# Substitutions at a nanobody's interface with an NYN domain

A tryptophan on one of the target's helices marked this binding site, forming a hydrophobic patch with a nearby phenylalanine and valine. Around it lay a strand, several serines and a scattering of charged side chains. The target was an NYN domain-containing protein from Actinomycetota, and the binder was a nanobody (VHH).

Target sequence, possibly one domain of the full protein: MASVLVDGENVRRSLWPNIGRDELEQRAGAWGRDRGHDVVVVWEGAETADDVIARRVTELPPPLWVVTSDRELRERVADGVERIVGGGSFARELP

Starting nanobody: EVQLVESGGGLVEAGGSLRLSCVASGLINSIDNMAWFRQVPGQEREFVSHIYWIFGRTYYADSVKGRFTISRDNAKNAMYLQMNELKPDDTAVYYCAAAEDAGDYDSDEGGYDFWGQGTQVTVSS

Folding the sequences together gives this model.
Amino acid sequence: MASVLVDGENVRRSLWPNIGRDELEQRAGAWGRDRGHDVVVVWEGAETADDVIARRVTELPPPLWVVTSDRELRERVADGVERIVGGGSFARELP
Amino acid sequence: EVQLVESGGGLVEAGGSLRLSCVASGLINSIDNMAWFRQVPGQEREFVSHIYWIFGRTYYADSVKGRFTISRDNAKNAMYLQMNELKPDDTAVYYCAAAEDAGDYDSDEGGYDFWGQGTQVTVSS
């Protein structure tokens, strides 16, 4: 069981046609329930999604996964997570 | 800061089998895609097979479908290519390649960030 932090805007735009925000939430949640993972989709707000994810990976208990194709974010979190998964690879696996 | 090391190449008679290995080291938790390419001197690298590292979905070039099988062992951080029914046309240097994110699976060598040194496979007739 991992906590999976999904970079929402990055992932929903990984495939054409893009996934809607509500659709990504639903499908990522279903994927997590099917696999026994705790999935959180992170959106922009008062902080950037990148900053939220980078902070959360230092706060949450391992194992942690981050889903994003953003190279800067991947580098920021690499030392703190078990896996980093590309947005397109993840999106293609969603039910 | 990912290193890939191939092994398992050699000389084999047509119809024979070989198993190639690629062991990854370094910051491998960001690797999402791995692939085998091959190259005959004077030609461009040719796509052979691809595997999504985490989810295990595989793809093959038409020329090797049914004869080659790509697989992975997450515990050993290793990828394998089982090559059966080898033909002289399979003679090449085989390269292991990896990418953090190839988008759609990518049969173009430009989609991969890390490469091994290559291992020679020679199929005699």

A script chose the substitutions, building each mutant on the parent, meaning the best design so far. Every structure, and every rise, fall or lack of change in affinity, was computed rather than measured. Numbering runs sequentially along each chain and follows no antibody scheme. Substituted residues always belong to the nanobody, whose binding loops are CDR1, CDR2 and CDR3, and their contact partners belong to the target.

## D32F, F55Y and D104Y

Asp32 in CDR1 rested on Val85 and hydrogen-bonded to Ser89 and the Gly86 backbone. Phe55 in CDR2 covered the patch of Trp31, Val85, Ser89, Phe90 and Glu93, while Asp104 in CDR3 formed a salt bridge with Arg92. With all three substituted, predicted affinity decreased. The mutant had no reliable pose, and no single substitution could be blamed.

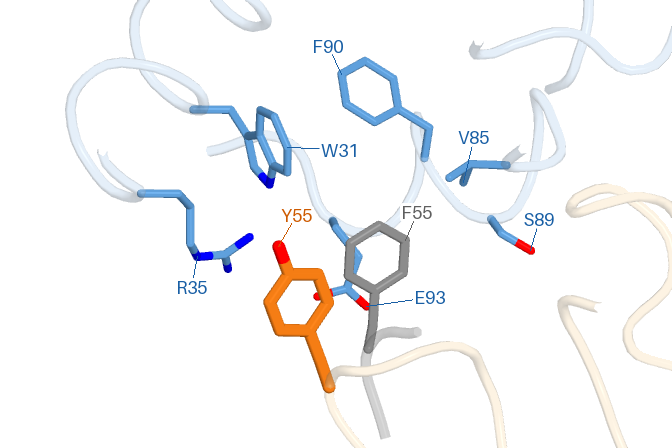
F55Y laid onto the parent's pose near target Trp31, Phe90 and Glu93, with the old side chain gray, the new one orange and target residues blue. These views use one predicted model apiece and draw its polar contacts as dashes; the text counts only contacts that most of the models share.

## N29W, D32M and E100Y

Asn29 in CDR1 hydrogen-bonded to the backbone of Ala78, Val81 and Ile84. Asp32 bonded to Gly86 and Ser89, and the backbone of Glu100 in CDR3 to Arg74. Replacing them lowered predicted affinity and left the pose uncertain. Losing the polar CDR1 side chains was one plausible cause.

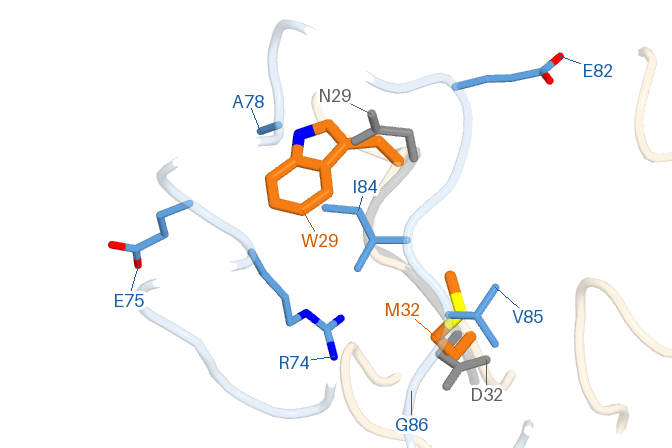
N29W and D32M near target Ala78, Ile84, Val85 and Gly86.

## D32Y

This mutant changed only Asp32, the partner of Val85, Gly86 and Ser89. Predicted affinity fell, and the new contacts could not be established. Tyrosine probably could not reproduce the close hydrogen bonds of a short carboxylate.

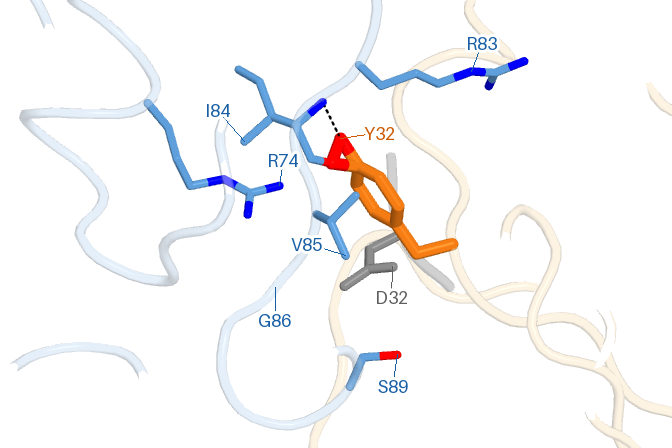
D32Y beside target Val85, Gly86 and Ser89.

## D32Y and W53R

The same replacement of Asp32 came with a substitution of Trp53, a CDR2 residue that grazed Arg83. The result was a decrease in predicted affinity, with no dependable pose. Arginine did not rescue D32Y, although its own effect remained unknown.

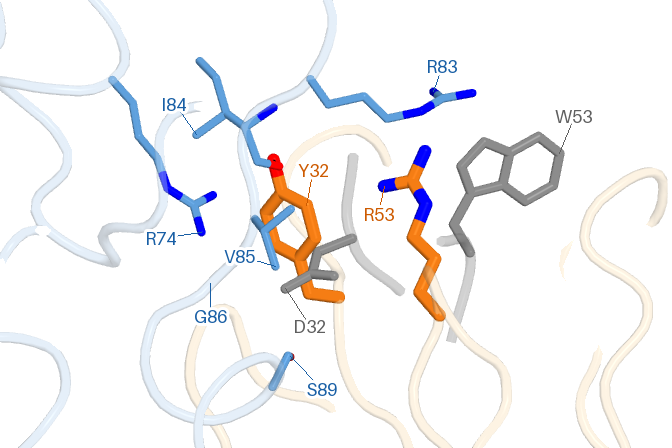
D32Y and W53R with target Arg83, Val85, Gly86 and Ser89.

## S30N

Ser30 in CDR1 lay against Ile84 and bonded through its backbone to Arg74. Asparagine decreased predicted affinity. The mutant could not be placed reliably, but the larger side chain may have crowded a spot where the loop ran close to the target.

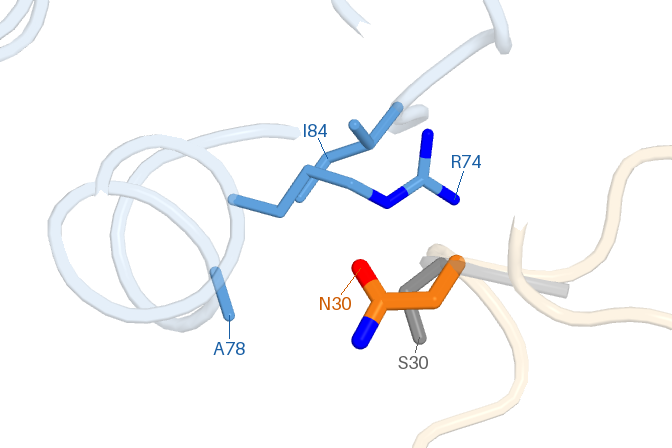
S30N among target Arg74, Ala78 and Ile84.

## F55V

Valine replaced Phe55, whose ring lay over the patch around Trp31 and Phe90. Predicted affinity went down, and the pose was unresolved. Valine may have given up the ring's packing without allowing anything else to compensate.

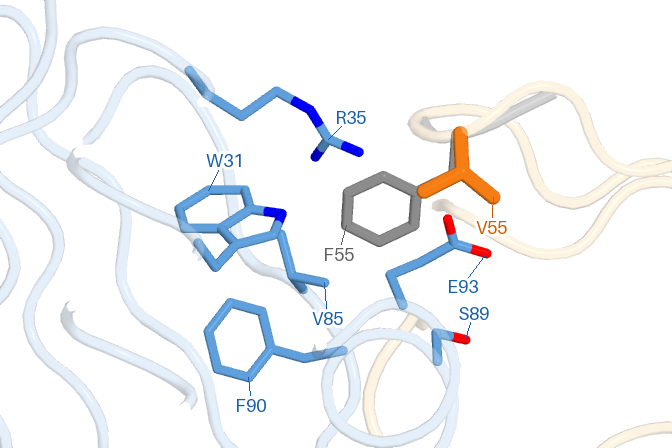
F55V laid onto the parent's pose near target Trp31, Val85 and Phe90.

## N29Y, F55Y and D113Q

Asn29 held the target's backbone, Phe55 covered the hydrophobic patch, and Asp113 in CDR3 had no lasting contact. Together, the substitutions reduced predicted affinity. No trustworthy pose emerged to separate their effects.

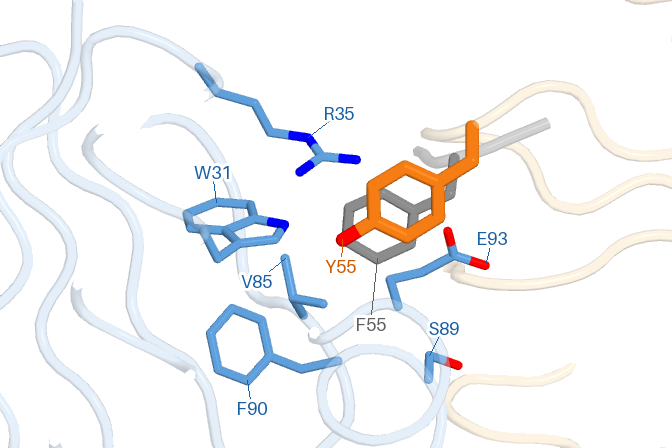
F55Y near target Trp31, Val85, Phe90 and Glu93.

## N29D

The Asn29 side chain bonded to the backbone of Ala78 and Val81, and aspartate has almost the same shape. Predicted affinity decreased, with the binding geometry left unclear. Asparagine's amide can donate hydrogen bonds to backbone carbonyls and a charged aspartate cannot, so the donor probably mattered.

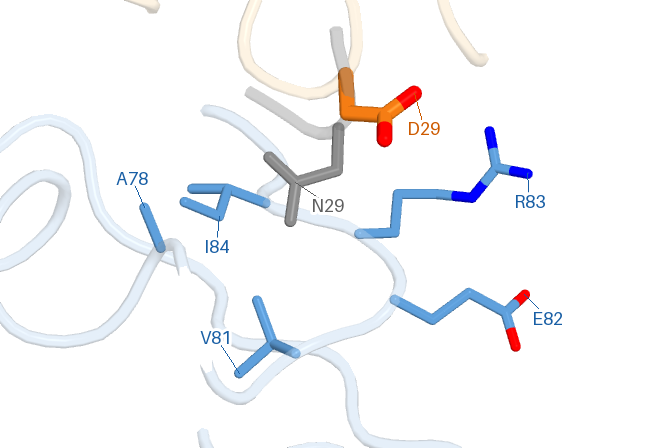
N29D beside target Ala78, Val81 and Ile84.

## F55G

Glycine removed the whole Phe55 side chain from the patch around Trp31. Predicted affinity increased, and this mutant became the parent.

Gly55 only brushed Glu93, but its neighbours rearranged. The nanobody's Ile54 left Trp65 and Arg83 and took over the vacated patch, its Trp53 settled against Trp65 and Val85, and its Asn29 gained a backbone hydrogen bond to Arg83. Glycine can adopt backbone angles that valine disfavors, which may explain why the two substitutions fared so differently.

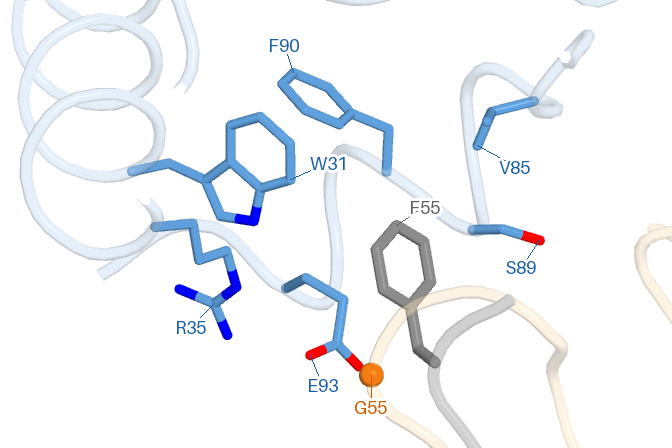
F55G with target Trp31, Val85, Phe90 and Glu93.

## N29W and D104E

In the new parent, Asn29 bonded to Ala78, Val81, Arg83 and Ile84, while Asp104 still paired with Arg92. Predicted affinity dropped sharply, and no reliable pose remained. Since glutamate kept the negative charge, the bulky tryptophan was the likelier cause, though neither was tested alone.

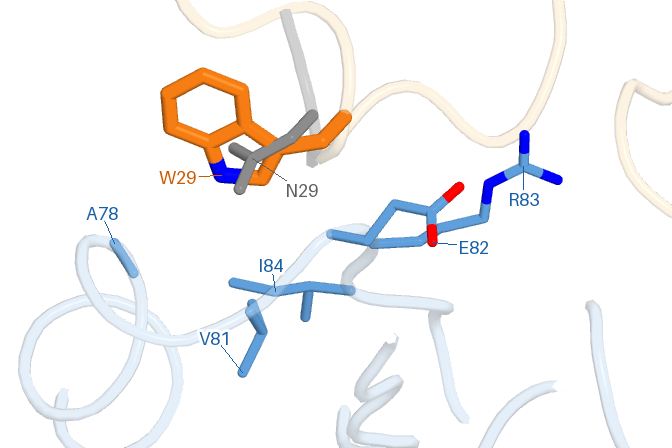
N29W near target Ala78, Val81, Arg83 and Ile84.

## Y105P

Tyr105 in CDR3 made no persistent contact with the target. Proline there caused a large decrease in predicted affinity and an uncertain pose. The contacts did not explain this, although proline may have altered the loop's shape in this parent.

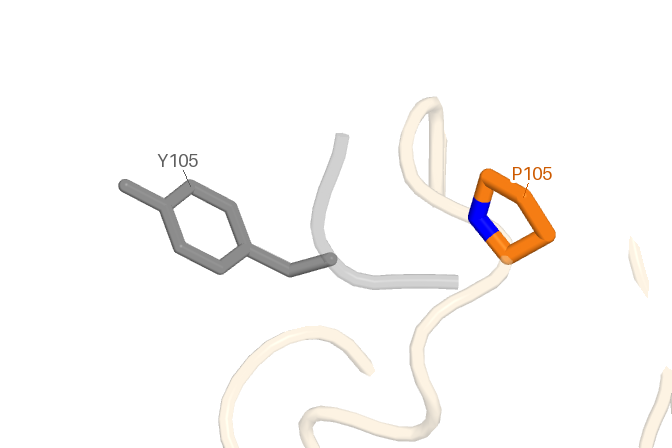
Y105P laid onto the parent's pose, with no target residue near enough to draw.

## I31V and D32G

Ile31 in CDR1 bonded through its backbone to Arg83, and Asp32 touched Val85 and bonded to Gly86. Shrinking both lowered predicted affinity. The new contacts were unresolved, but losing aspartate's hydrogen bond would fit the other results at position 32.

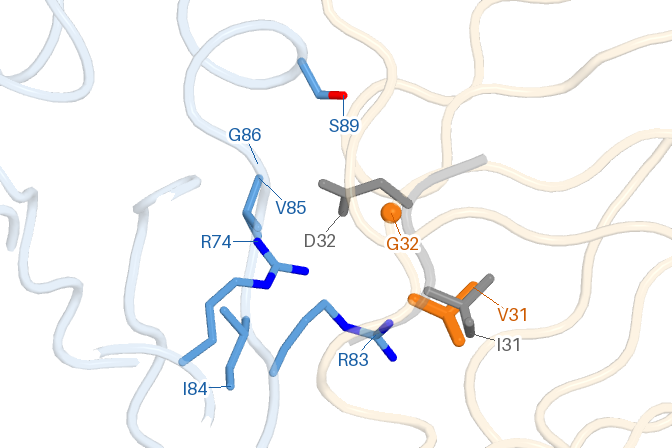
D32G and I31V near target Arg83, Val85 and Gly86.

## I54L and G103S

Ile54 in CDR2 covered Trp31, Val85, Ser89, Phe90 and Glu93, while Gly103 in CDR3 just reached Arg92. Predicted affinity rose, and both substitutions were carried forward.

Leu54 lay against Trp31, Phe90 and Glu93, and the Ser103 backbone bonded to Arg92, although the nanobody's Trp53 lost contact with Val85. Either a better hydrophobic fit or the new bond could have been responsible.

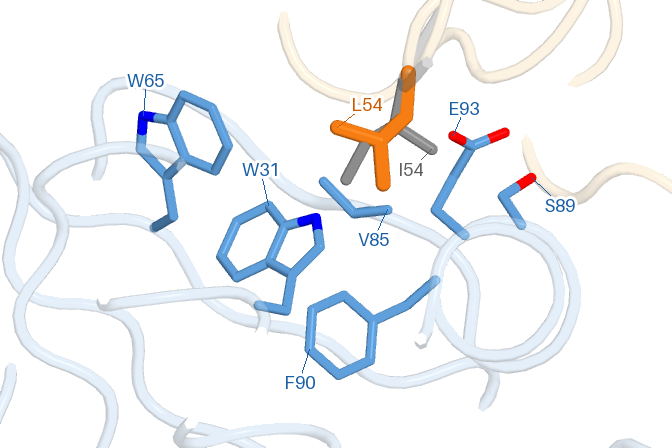
I54L with target Trp31, Val85, Phe90 and Glu93.

## I28T and N33L

These CDR1 positions were peripheral, with Ile28 skimming Arg83 and Asn33 lacking a steady partner. An increase in predicted affinity made this mutant the parent. Thr28 still only skimmed Arg83, Leu33 found no partner, and the nanobody's Asp32 stopped resting on Val85, so the contacts left the gain unexplained.

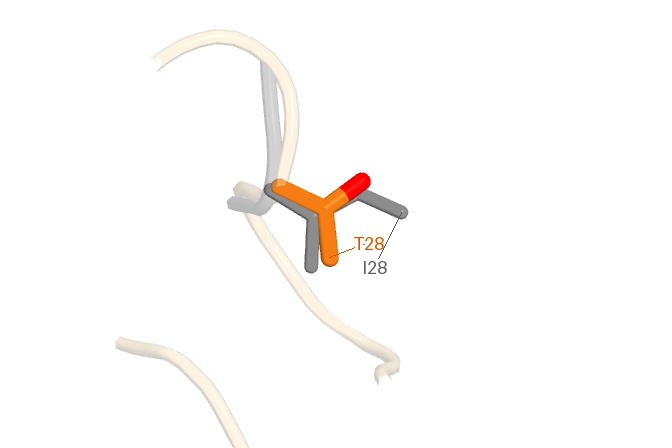
I28T, with no target residue close enough to show.

## G55I, S103D and D104G

In this parent, Gly55 lightly touched Glu93, and Ser103 and Asp104 had only marginal contact with Arg92. Predicted affinity fell steeply.

Yet contacts appeared: Ile55 met Glu93 and the Asp103 backbone bonded to Arg92, which Gly104 grazed. The nanobody's Asp32 also pressed against Val85 and Ser89, and its Ala102 backbone bonded to Ser89. These gains did not explain the decrease, which may instead have reflected the loss of glycine's flexibility at position 55.

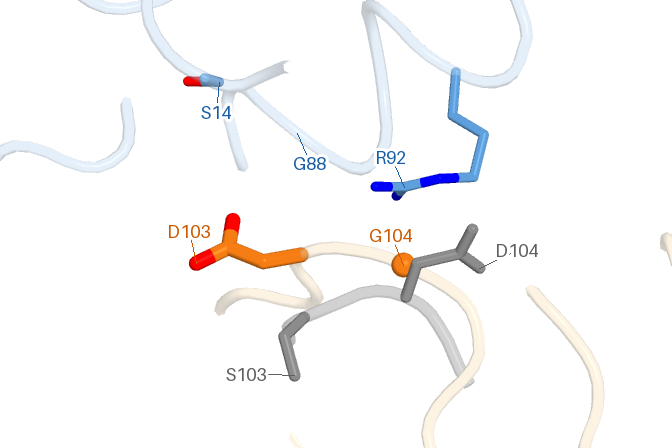
S103D and D104G near target Ser14, Gly88 and Arg92.

## Y52W, Y105P and G111E

Tyr52 in CDR2 leaned on Arg92, whereas Tyr105 and Gly111 in CDR3 had no stable target contacts. The combination increased predicted affinity, and all three were kept.

Trp52 spanned Ser89 and Arg92, Pro105 brushed Arg92, and Glu111 had no steady partner. The broader ring may have covered the target's helix better, but its contribution was not isolated. Y105P had been strongly unfavorable alone in an earlier parent, so its cost either depended on context or was outweighed here.

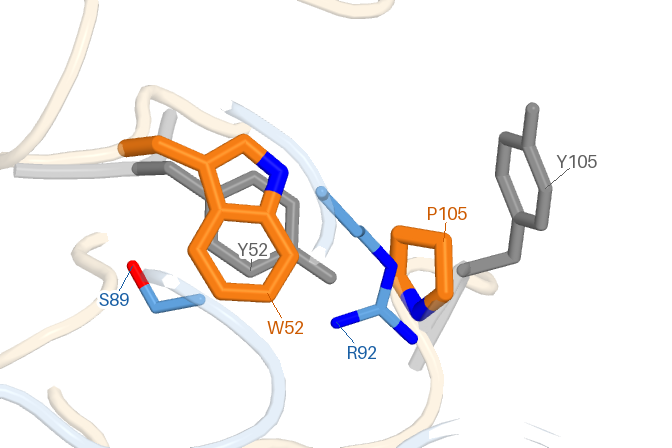
Y52W and Y105P with target Ser89 and Arg92.

## W53L and D101Q

Trp53 lay against Trp65 and Arg83, and Asp101 in CDR3 touched and hydrogen-bonded to Ser69. A large decrease in predicted affinity followed, so the parent was retained.

Leu53 made only a backbone bond to Arg83, and Gln101 stayed against Ser69 but bonded to its backbone. The nanobody's Leu54 picked up Trp65, while its Asn29 and Ile31 lost their bonds to Arg83. The tryptophan may have held Arg83 in place for CDR1, though D101Q could also have contributed.

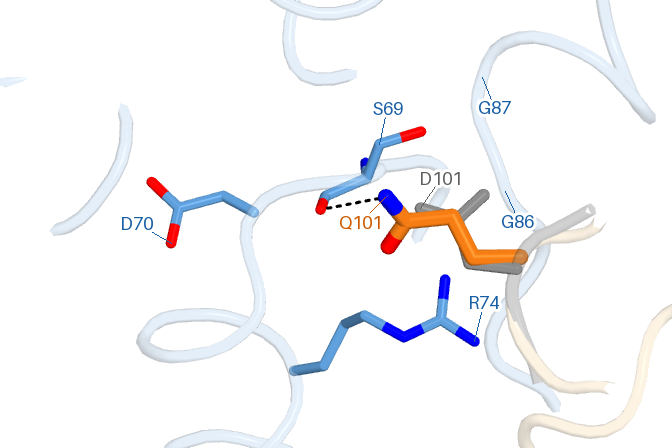
D101Q near target Ser69, Asp70 and Arg74.

## I28T, N33L, Y52W, I54L, F55G, G103S, Y105P and G111E together

The best design overall carried these substitutions. Its interface was modelled with confidence, and its predicted affinity was far higher than the starting nanobody's.

Final nanobody: EVQLVESGGGLVEAGGSLRLSCVASGLTNSIDLMAWFRQVPGQEREFVSHIWWLGGRTYYADSVKGRFTISRDNAKNAMYLQMNELKPDDTAVYYCAAAEDASDPDSDEGEYDFWGQGTQVTVSS

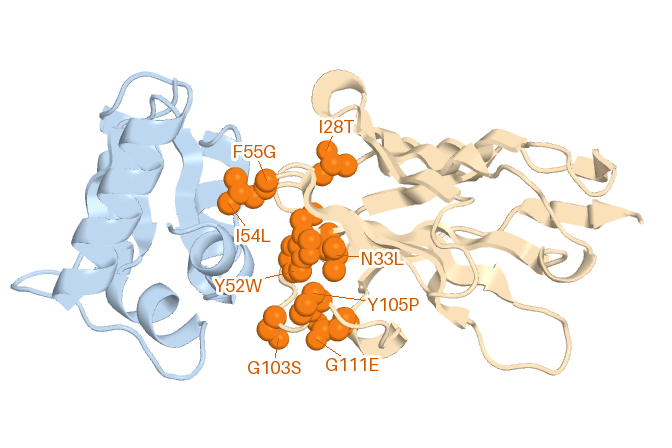
The whole final complex, with the target pale blue, the nanobody pale orange and side chains that differ from the start as orange spheres.

## What this target wants from a binder

The predictions favored compact polar side chains where CDR1 met the target's strand. These were an amide at nanobody position 29 for the backbone of Ala78 and Val81, serine at 30 against Ile84, and aspartate at 32 for Gly86. The loop's own backbone added bonds to Arg74, Arg83 and Ile84.

In CDR2, they favored hydrophobic side chains followed by glycine at 55: tryptophan at 53 against Trp65 and Arg83, and an aliphatic residue at 54 against Phe90 and Glu93. The best design also placed its Trp52 and the backbone of its Ser103 against Arg92, though both arrived with other substitutions. Its Arg57 kept a salt bridge to Glu93, and its Asp101 a hydrogen bond to Ser69.

The predictions argued against aspartate at nanobody position 29, asparagine at 30, tyrosine at 32, valine at 55 and proline at 105 on its own. Combined mutants also cast doubt on aromatics at 29, any other replacement tried at 32, isoleucine at 55, and pairing leucine at 53 with glutamine at 101.